# Mutations in a minibinder against Halobacteriales thioredoxin

The target was thioredoxin from Halobacteriales.

Target sequence: MTTAEELDRPVPLDSQTELDDFLANHDRVLVEFYTDGCGICQSMEPVLSGVARSADVAVATMNPRDDPPLVEEYDVRSVPKLLYFEDGDLVDTREDGFVPADDLLELIGE

Starting binder sequence: NNQRNREMEEEAMAVIAVLLKNPLRSFLKVLGSGLSRRYLEMMYKVAQEMLKTATGRDRRMLLIYLERIKRKIAAQ

A model of the two together, with the target as the first chain:
Amino acid sequence: MTTAEELDRPVPLDSQTELDDFLANHDRVLVEFYTDGCGICQSMEPVLSGVARSADVAVATMNPRDDPPLVEEYDVRSVPKLLYFEDGDLVDTREDGFVPADDLLELIGE
Amino acid sequence: NNQRNREMEEEAMAVIAVLLKNPLRSFLKVLGSGLSRRYLEMMYKVAQEMLKTATGRDRRMLLIYLERIKRKIAAQ
């Protein structure tokens, strides 16, 4: 059982296996790929936290350095990269830098 | 409508607070991300408010932020 607070804020995942489990347990999922030292990724933190609290989507963050094959699996060319999944299927991505909440809500159909 | 504005303002404040803890290049990358005029205007408003109590490096950075946001708005 996950704690009640996991759905109210981004959940850190560190492997493909954890991502697969996360996708299996949530209908709508937003994933951010980031790396340490990425200032624009850091500026996304308040945006992602706000979306996790206010929208019906499970939000996760992943550093692909924790599981390097993820880079090729999800074609991570730059960070931040956002991936939106519905029922385990990748629906859309954004790799265009900073994304404010209103744009992120449009990405997830809200 | 007013709730959306308050949410955007709170977000912009938190984003600027994070950017102040980062090198200038992070702010410039955010500014280059294709932000709406409305979001840019909110960032400007928030930076002006934060400047009222800012000192030291934060003050110097906020002055740069204000000038660059104004320039970006004018270019639209």

All structures and outcomes described here were computed, not measured, and real binding may differ.

## Ala14→Gly + Val15→Ala

Predicted affinity fell sharply with Ala14→Gly + Val15→Ala, and the starting design was retained. In the binder's first helix, Ala14 had rested against target Pro46 and Val15 against target Phe98. The variant could not be placed on the target with confidence. Both mutations removed nonpolar surface, and glycine may also have loosened the helix.

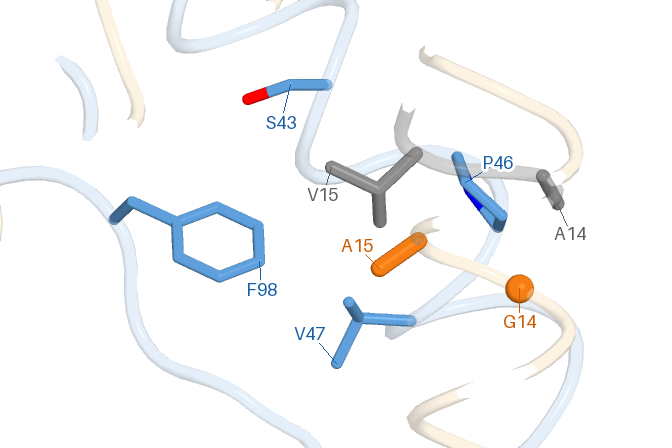
Val15→Ala and Ala14→Gly overlaid on the earlier pose, with old side chains in gray, new ones in orange, and target Ser43, Pro46, Val47 and Phe98 in blue. The close-ups each come from a single predicted structure, whose polar contacts are dashed; a bond that most other predictions lack is treated as absent in the text.

## Asn22→Gln + Lys72→Ala

Asn22→Gln + Lys72→Ala scored above the starting design and became the best design so far. In the loop after the first helix, Gln22 kept the hydrogen bond that asparagine had made to target Gln42 and also reached target Gly39, while binder Ser26 eased away from that glycine. Position 72, in the fourth helix, had no lasting target contact before or after. Glutamine's extra length may have helped, but the mutations were not tested separately.

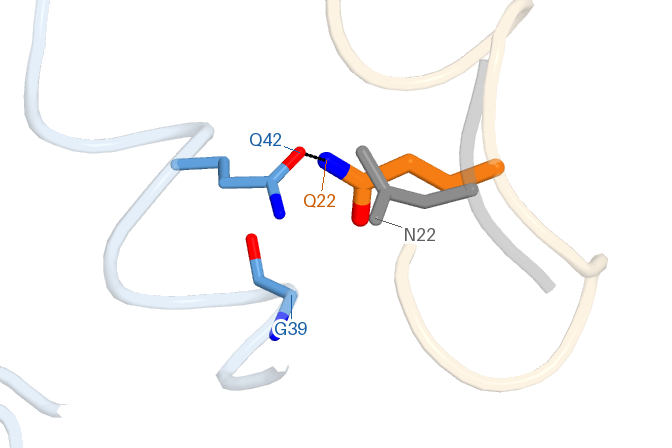
Asn22→Gln beside target Gly39 and Gln42.

## Arg4→Met + Tyr39→Phe

Arg4→Met + Tyr39→Phe was predicted to be very harmful and was dropped. Binder Arg4, early in the first helix, had formed a salt bridge with target Asp102, and Tyr39, in the third helix, had lain against target Phe98 and Pro100. No reliable complex emerged. Methionine cannot form a salt bridge, although losing the tyrosine hydroxyl could also have mattered.

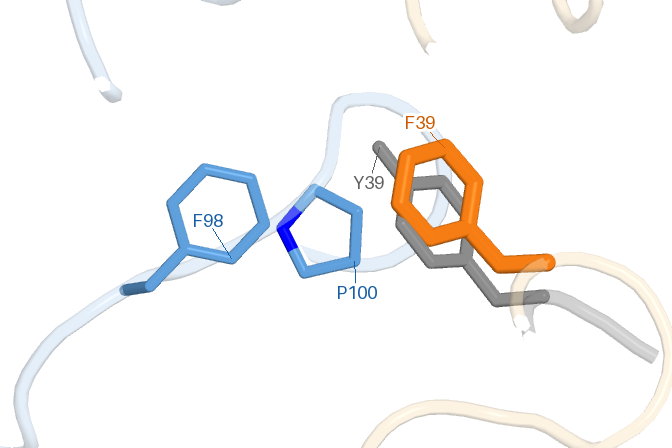
Tyr39→Phe beside target Phe98 and Pro100.

## Arg4→Tyr + Arg38→Pro

With Arg4→Tyr + Arg38→Pro, predicted binding was greatly reduced. The binder lost both the Arg4 salt bridge to target Asp102 and Arg38, which had grazed the same aspartate, and its placement became uncertain. Besides removing a positive charge, proline may have distorted the third helix.

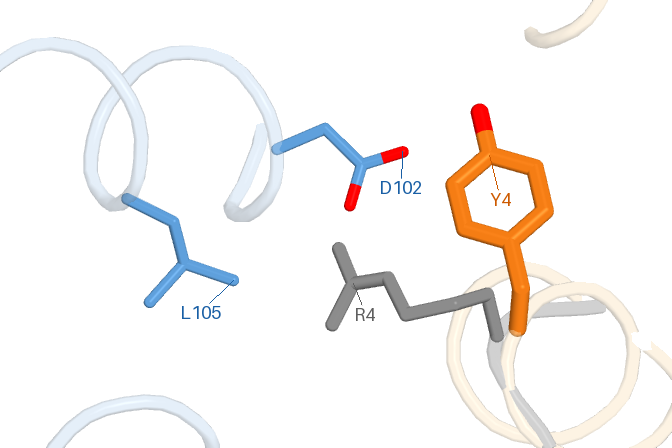
Arg4→Tyr overlaid on the earlier pose, near target Asp102 and Leu105.

## Ala14→Val + Arg38→Asp

The Ala14→Val + Arg38→Asp variant scored far below the best design so far and had no dependable binding position. Valine is bulkier than alanine and less suited to a helix, so it may have fitted poorly against target Pro46. Aspartate at binder position 38 could have repelled target Asp102.

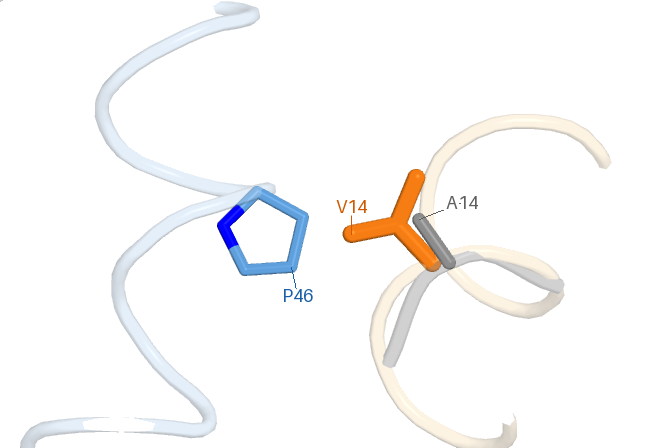
Ala14→Val superimposed on the earlier pose, beside target Pro46.

## Arg71→Glu

Predicted affinity rose with Arg71→Glu, which was carried forward. Neither side chain at this fourth-helix position made steady contact with the target, and the only interface change was that binder Val18 lost contact with target Ser43. The contacts did not explain the gain. One possibility is that reducing the binder's excess positive charge eased repulsion within its own fold.

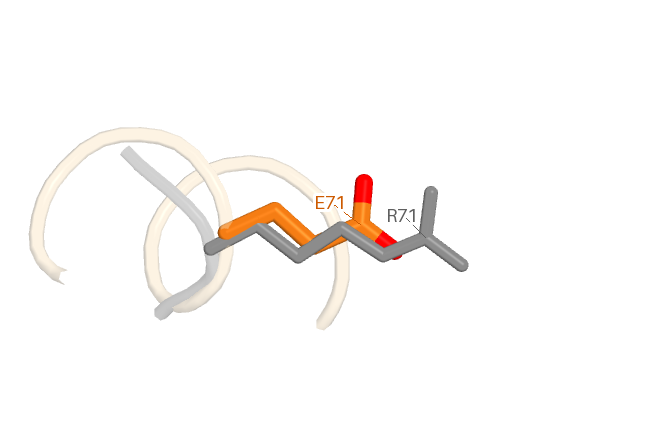
Arg71→Glu, with no target residue close enough to be drawn.

## Arg4→His + Gln22→Asn + Leu35→Phe

The modelled interface deteriorated severely under Arg4→His + Gln22→Asn + Leu35→Phe, leaving no trustworthy arrangement of the chains. Histidine, short and mostly neutral, was probably a poor partner for target Asp102. Asparagine shortened the side chain that had reached target Gly39, while phenylalanine enlarged a loop residue seated against target Phe98 and Pro100.

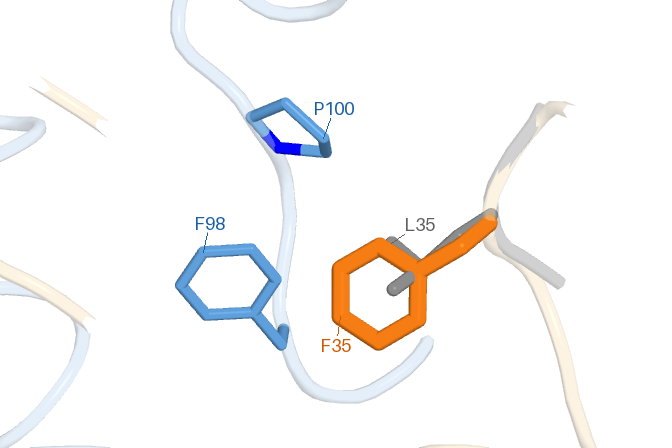
Leu35→Phe overlaid on the earlier pose, beside target Phe98 and Pro100.

## Arg4→Gly + Leu19→Ile + Gln22→Asn

Arg4→Gly + Leu19→Ile + Gln22→Asn sharply reduced predicted binding, and the variant's position on the target was unresolved. Glycine removed the side chain that had paired with target Asp102, and isoleucine reshaped the first-helix residue facing target Ser43. Asn22 had supported a defined interface in the starting design, so that reversion alone seemed an unlikely cause.

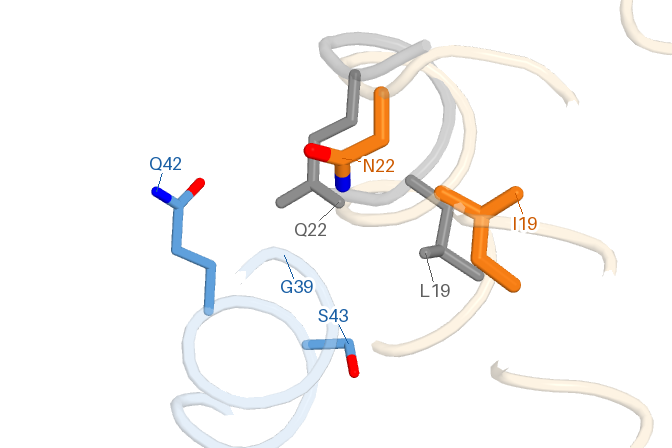
Gln22→Asn and Leu19→Ile laid onto the earlier pose, with target Gly39, Gln42 and Ser43.

## Lys29→Tyr + Ser33→Trp

A large fall in predicted affinity followed Lys29→Tyr + Ser33→Trp. In the second helix, Tyr29 touched target Ile40 as lysine had. Binder loop residue Ser33 had both lain against target Phe98 and hydrogen-bonded to its backbone, whereas tryptophan met target Asp96 and Gly97 instead. Binder Val18 regained target Ser43. Losing serine's close polar fit was a plausible cause, though it was not isolated.

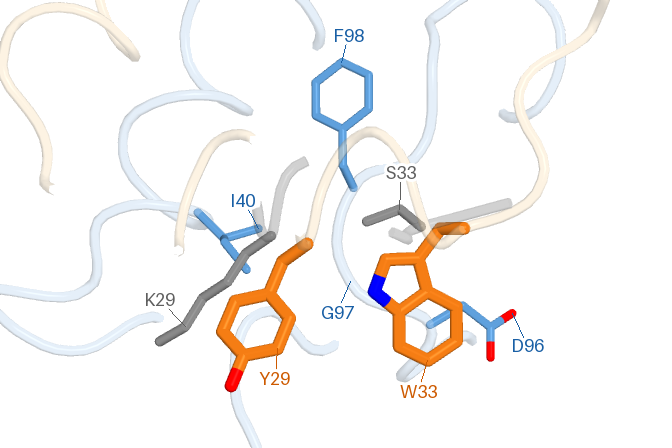
Ser33→Trp and Lys29→Tyr with target Ile40, Asp96, Gly97 and Phe98.

## Arg4→Glu + Glu11→Ala

Arg4→Glu + Glu11→Ala was predicted to be strongly harmful. Glu11, in the binder's first helix, had lain against target Val47 and Ala101 and hydrogen-bonded to the latter's backbone. An alanine side chain cannot make that bond, and Glu4 would have brought a like charge toward target Asp102. Both explanations remained inferences, since the variant could not be positioned reliably.

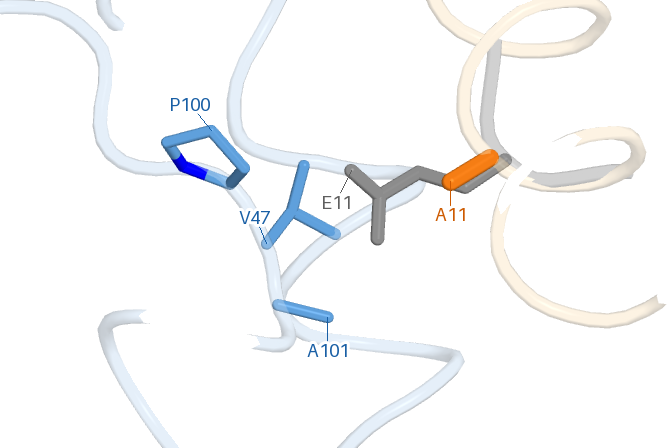
Glu11→Ala overlaid on the earlier pose, near target Val47, Pro100 and Ala101.

## Ala14→His + Gln22→Leu + Leu35→Phe

Ala14→His + Gln22→Leu + Leu35→Phe scored far below the best design so far. His14 still met target Pro46, and Leu22 touched target Gly39 and Gln42 but gave up the hydrogen bond. Phe35 kept target Phe98 and lost Pro100, while binder Val30 gained contact with target Ile40. Either lost interaction, or strain from the larger His14, could have contributed.

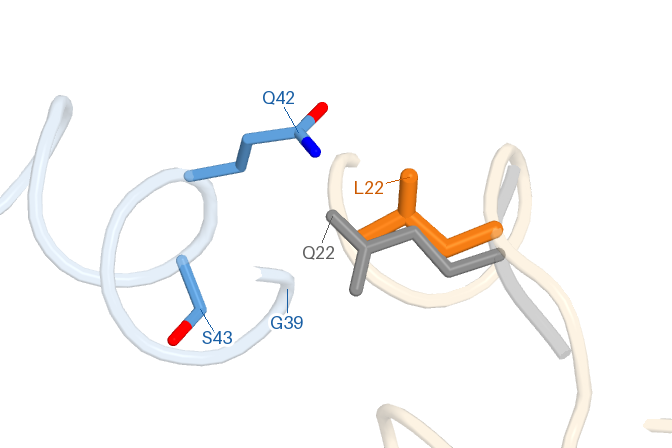
Gln22→Leu beside target Gly39, Gln42 and Ser43.

## Lys45→Arg

Predicted binding was essentially unchanged by Lys45→Arg, which was not kept. This third-helix position retained its charge and still made no steady target contact. Elsewhere, binder Arg38 formed a salt bridge with target Asp102 and binder Val18 touched target Ser43, so added contacts did not necessarily bring a better prediction.

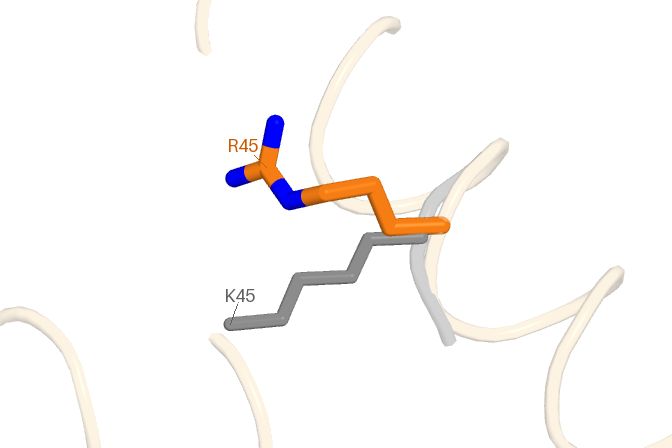
Lys45→Arg, with no target residue near enough to show.

## Val15→Tyr + Leu19→Thr + Gln22→Tyr

With Val15→Tyr + Leu19→Thr + Gln22→Tyr, the modelled interface deteriorated greatly and no credible complex remained. The original residues had met target Phe98, Ser43, and Gly39 with Gln42, respectively. The tyrosines may have been too large for their spaces, while threonine offered less nonpolar surface than leucine.

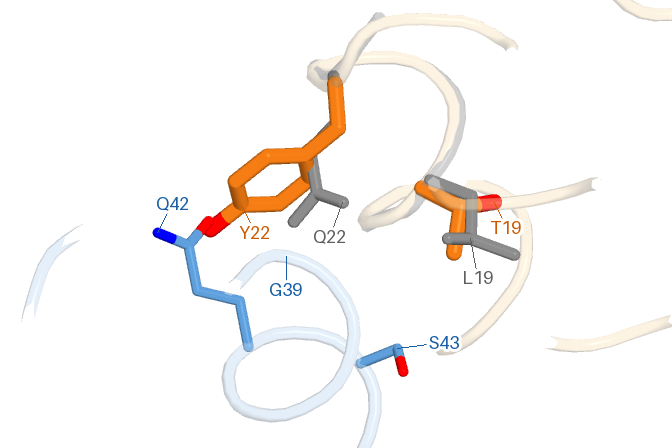
Gln22→Tyr and Leu19→Thr superimposed on the earlier pose, with target Gly39, Gln42 and Ser43.

## Ser26→Pro

Ser26→Pro was predicted to be harmless but brought no clear gain, so the best design so far stood. In the second helix, proline settled against target Gly39, which serine had only brushed. Binder Gln22 meanwhile lost its hydrogen bond to target Gln42, and the two changes may have offset each other.

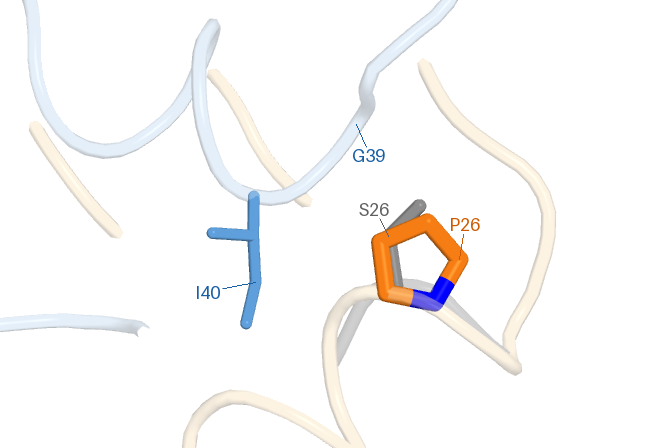
Ser26→Pro beside target Gly39 and Ile40.

## Arg25→Glu + Ser26→Pro + Leu63→Glu

Predicted binding was improved by Arg25→Glu + Ser26→Pro + Leu63→Glu, and all three mutations were carried forward. Pro26 again met target Gly39, and binder Gln22 switched its hydrogen bond from target Gln42 to the Gly39 backbone. Binder Val30 replaced Lys29 against target Ile40.

Positions 25 and 63, in the binder's second and fourth helices, had no steady target contact before or after. Since proline alone had been neutral, one or both glutamates apparently contributed, perhaps together with it. They may have acted through the binder's charge balance or helix positioning.

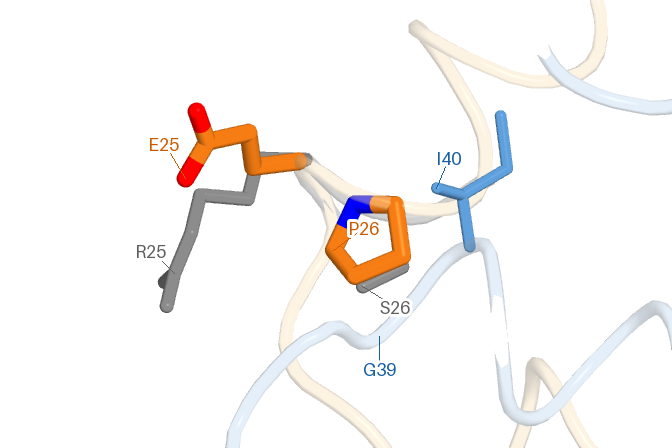
Ser26→Pro and Arg25→Glu with target Gly39 and Ile40.

## Arg4→Pro + Arg38→Leu

Predicted affinity fell steeply with Arg4→Pro + Arg38→Leu. Neither new residue held a target contact, so target Asp102 lost both its salt bridge and its glancing contact with the second arginine. Binder Lys29 also replaced Val30 against target Ile40. The result fitted a need for positive charge near that aspartate, although proline may also have disturbed the first helix.

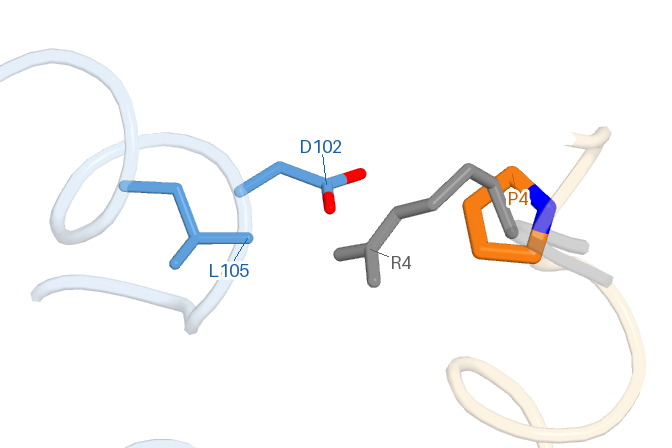
Arg4→Pro with target Asp102 and Leu105.

## Leu19→His

Leu19→His alone scored far below the best design so far. Histidine replaced leucine's nonpolar contact with target Ser43 by a hydrogen bond. However, binder Val18 lost target Pro46, and binder Val30 gave way to Lys29 at target Ile40. This suggested that leucine's shape and nonpolar character helped seat the neighbouring residues, a benefit the new bond could not replace.

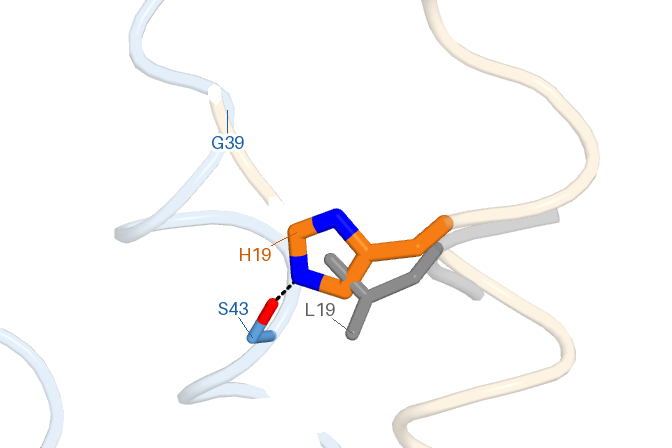
Leu19→His beside target Gly39 and Ser43.

## Arg4→His + Val15→Phe + Leu35→Lys

Arg4→His + Val15→Phe + Leu35→Lys greatly reduced predicted binding and left the binder's placement in doubt. Besides removing the arginine paired with target Asp102, it changed two residues touching target Phe98. Phenylalanine may have crowded that ring, and lysine would have put a charge against the nonpolar patch it forms with target Pro100.

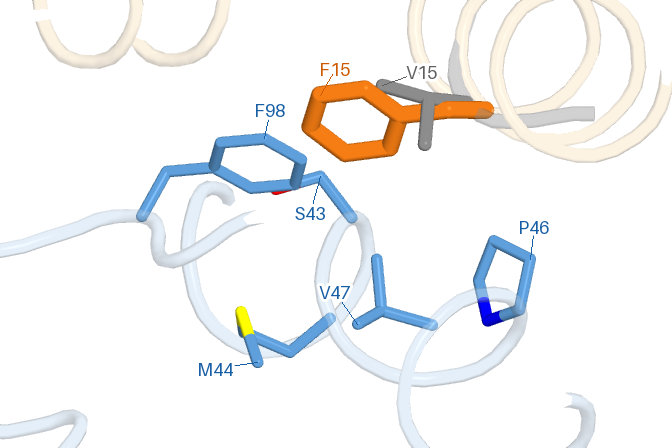
Val15→Phe overlaid on the earlier pose, with target Ser43, Met44, Pro46, Val47 and Phe98.

## The final design and what the predictions favor

The best design overall carried Asn22→Gln + Arg25→Glu + Ser26→Pro + Leu63→Glu + Arg71→Glu + Lys72→Ala. It scored far above the starting design, and its interface was modelled with confidence.

Final binder sequence: NNQRNREMEEEAMAVIAVLLKQPLEPFLKVLGSGLSRRYLEMMYKVAQEMLKTATGRDRRMLEIYLERIKEAIAAQ

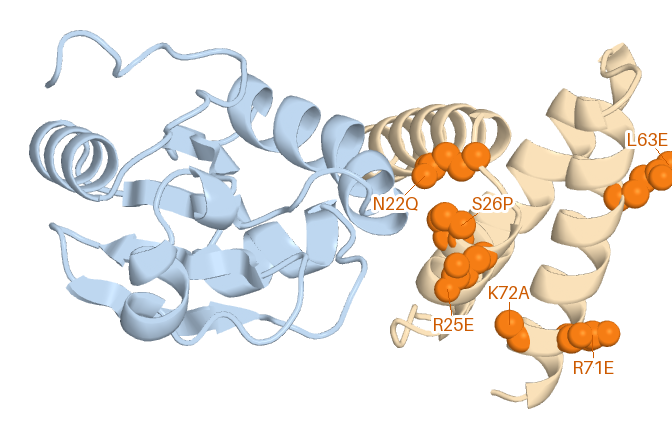
The whole final complex, with the target in pale blue, the binder in pale orange and side chains that differ from the start as orange spheres.

The predictions favored a close nonpolar fit around target Phe98, supplied by binder Val15, Val30, Leu35 and Tyr39, with the last two also covering target Pro100. Along the target helix from Gly39 to Pro46, they favored small or aliphatic binder residues: Ala14, Val18 and Leu19, with Pro26 tolerated. Leu19 had the most direct support, because most other interface positions changed only in combination, and Val18 and Val30 were never varied.

The favored polar residues were Arg4 for the salt bridge to target Asp102, and Glu11, Gln22 and Ser33 for hydrogen bonds to the target backbone at Ala101, Gly39 and Phe98, respectively. Every variant lacking Arg4 scored far lower, though each carried other mutations.

The predictions argued against adding large aromatic side chains at the interface, trimming the first helix's nonpolar contacts, or removing positive charge near target Asp102. They favored preserving those contacts while lowering the binder's positive charge at positions away from the target, a feature shared by every variant that improved.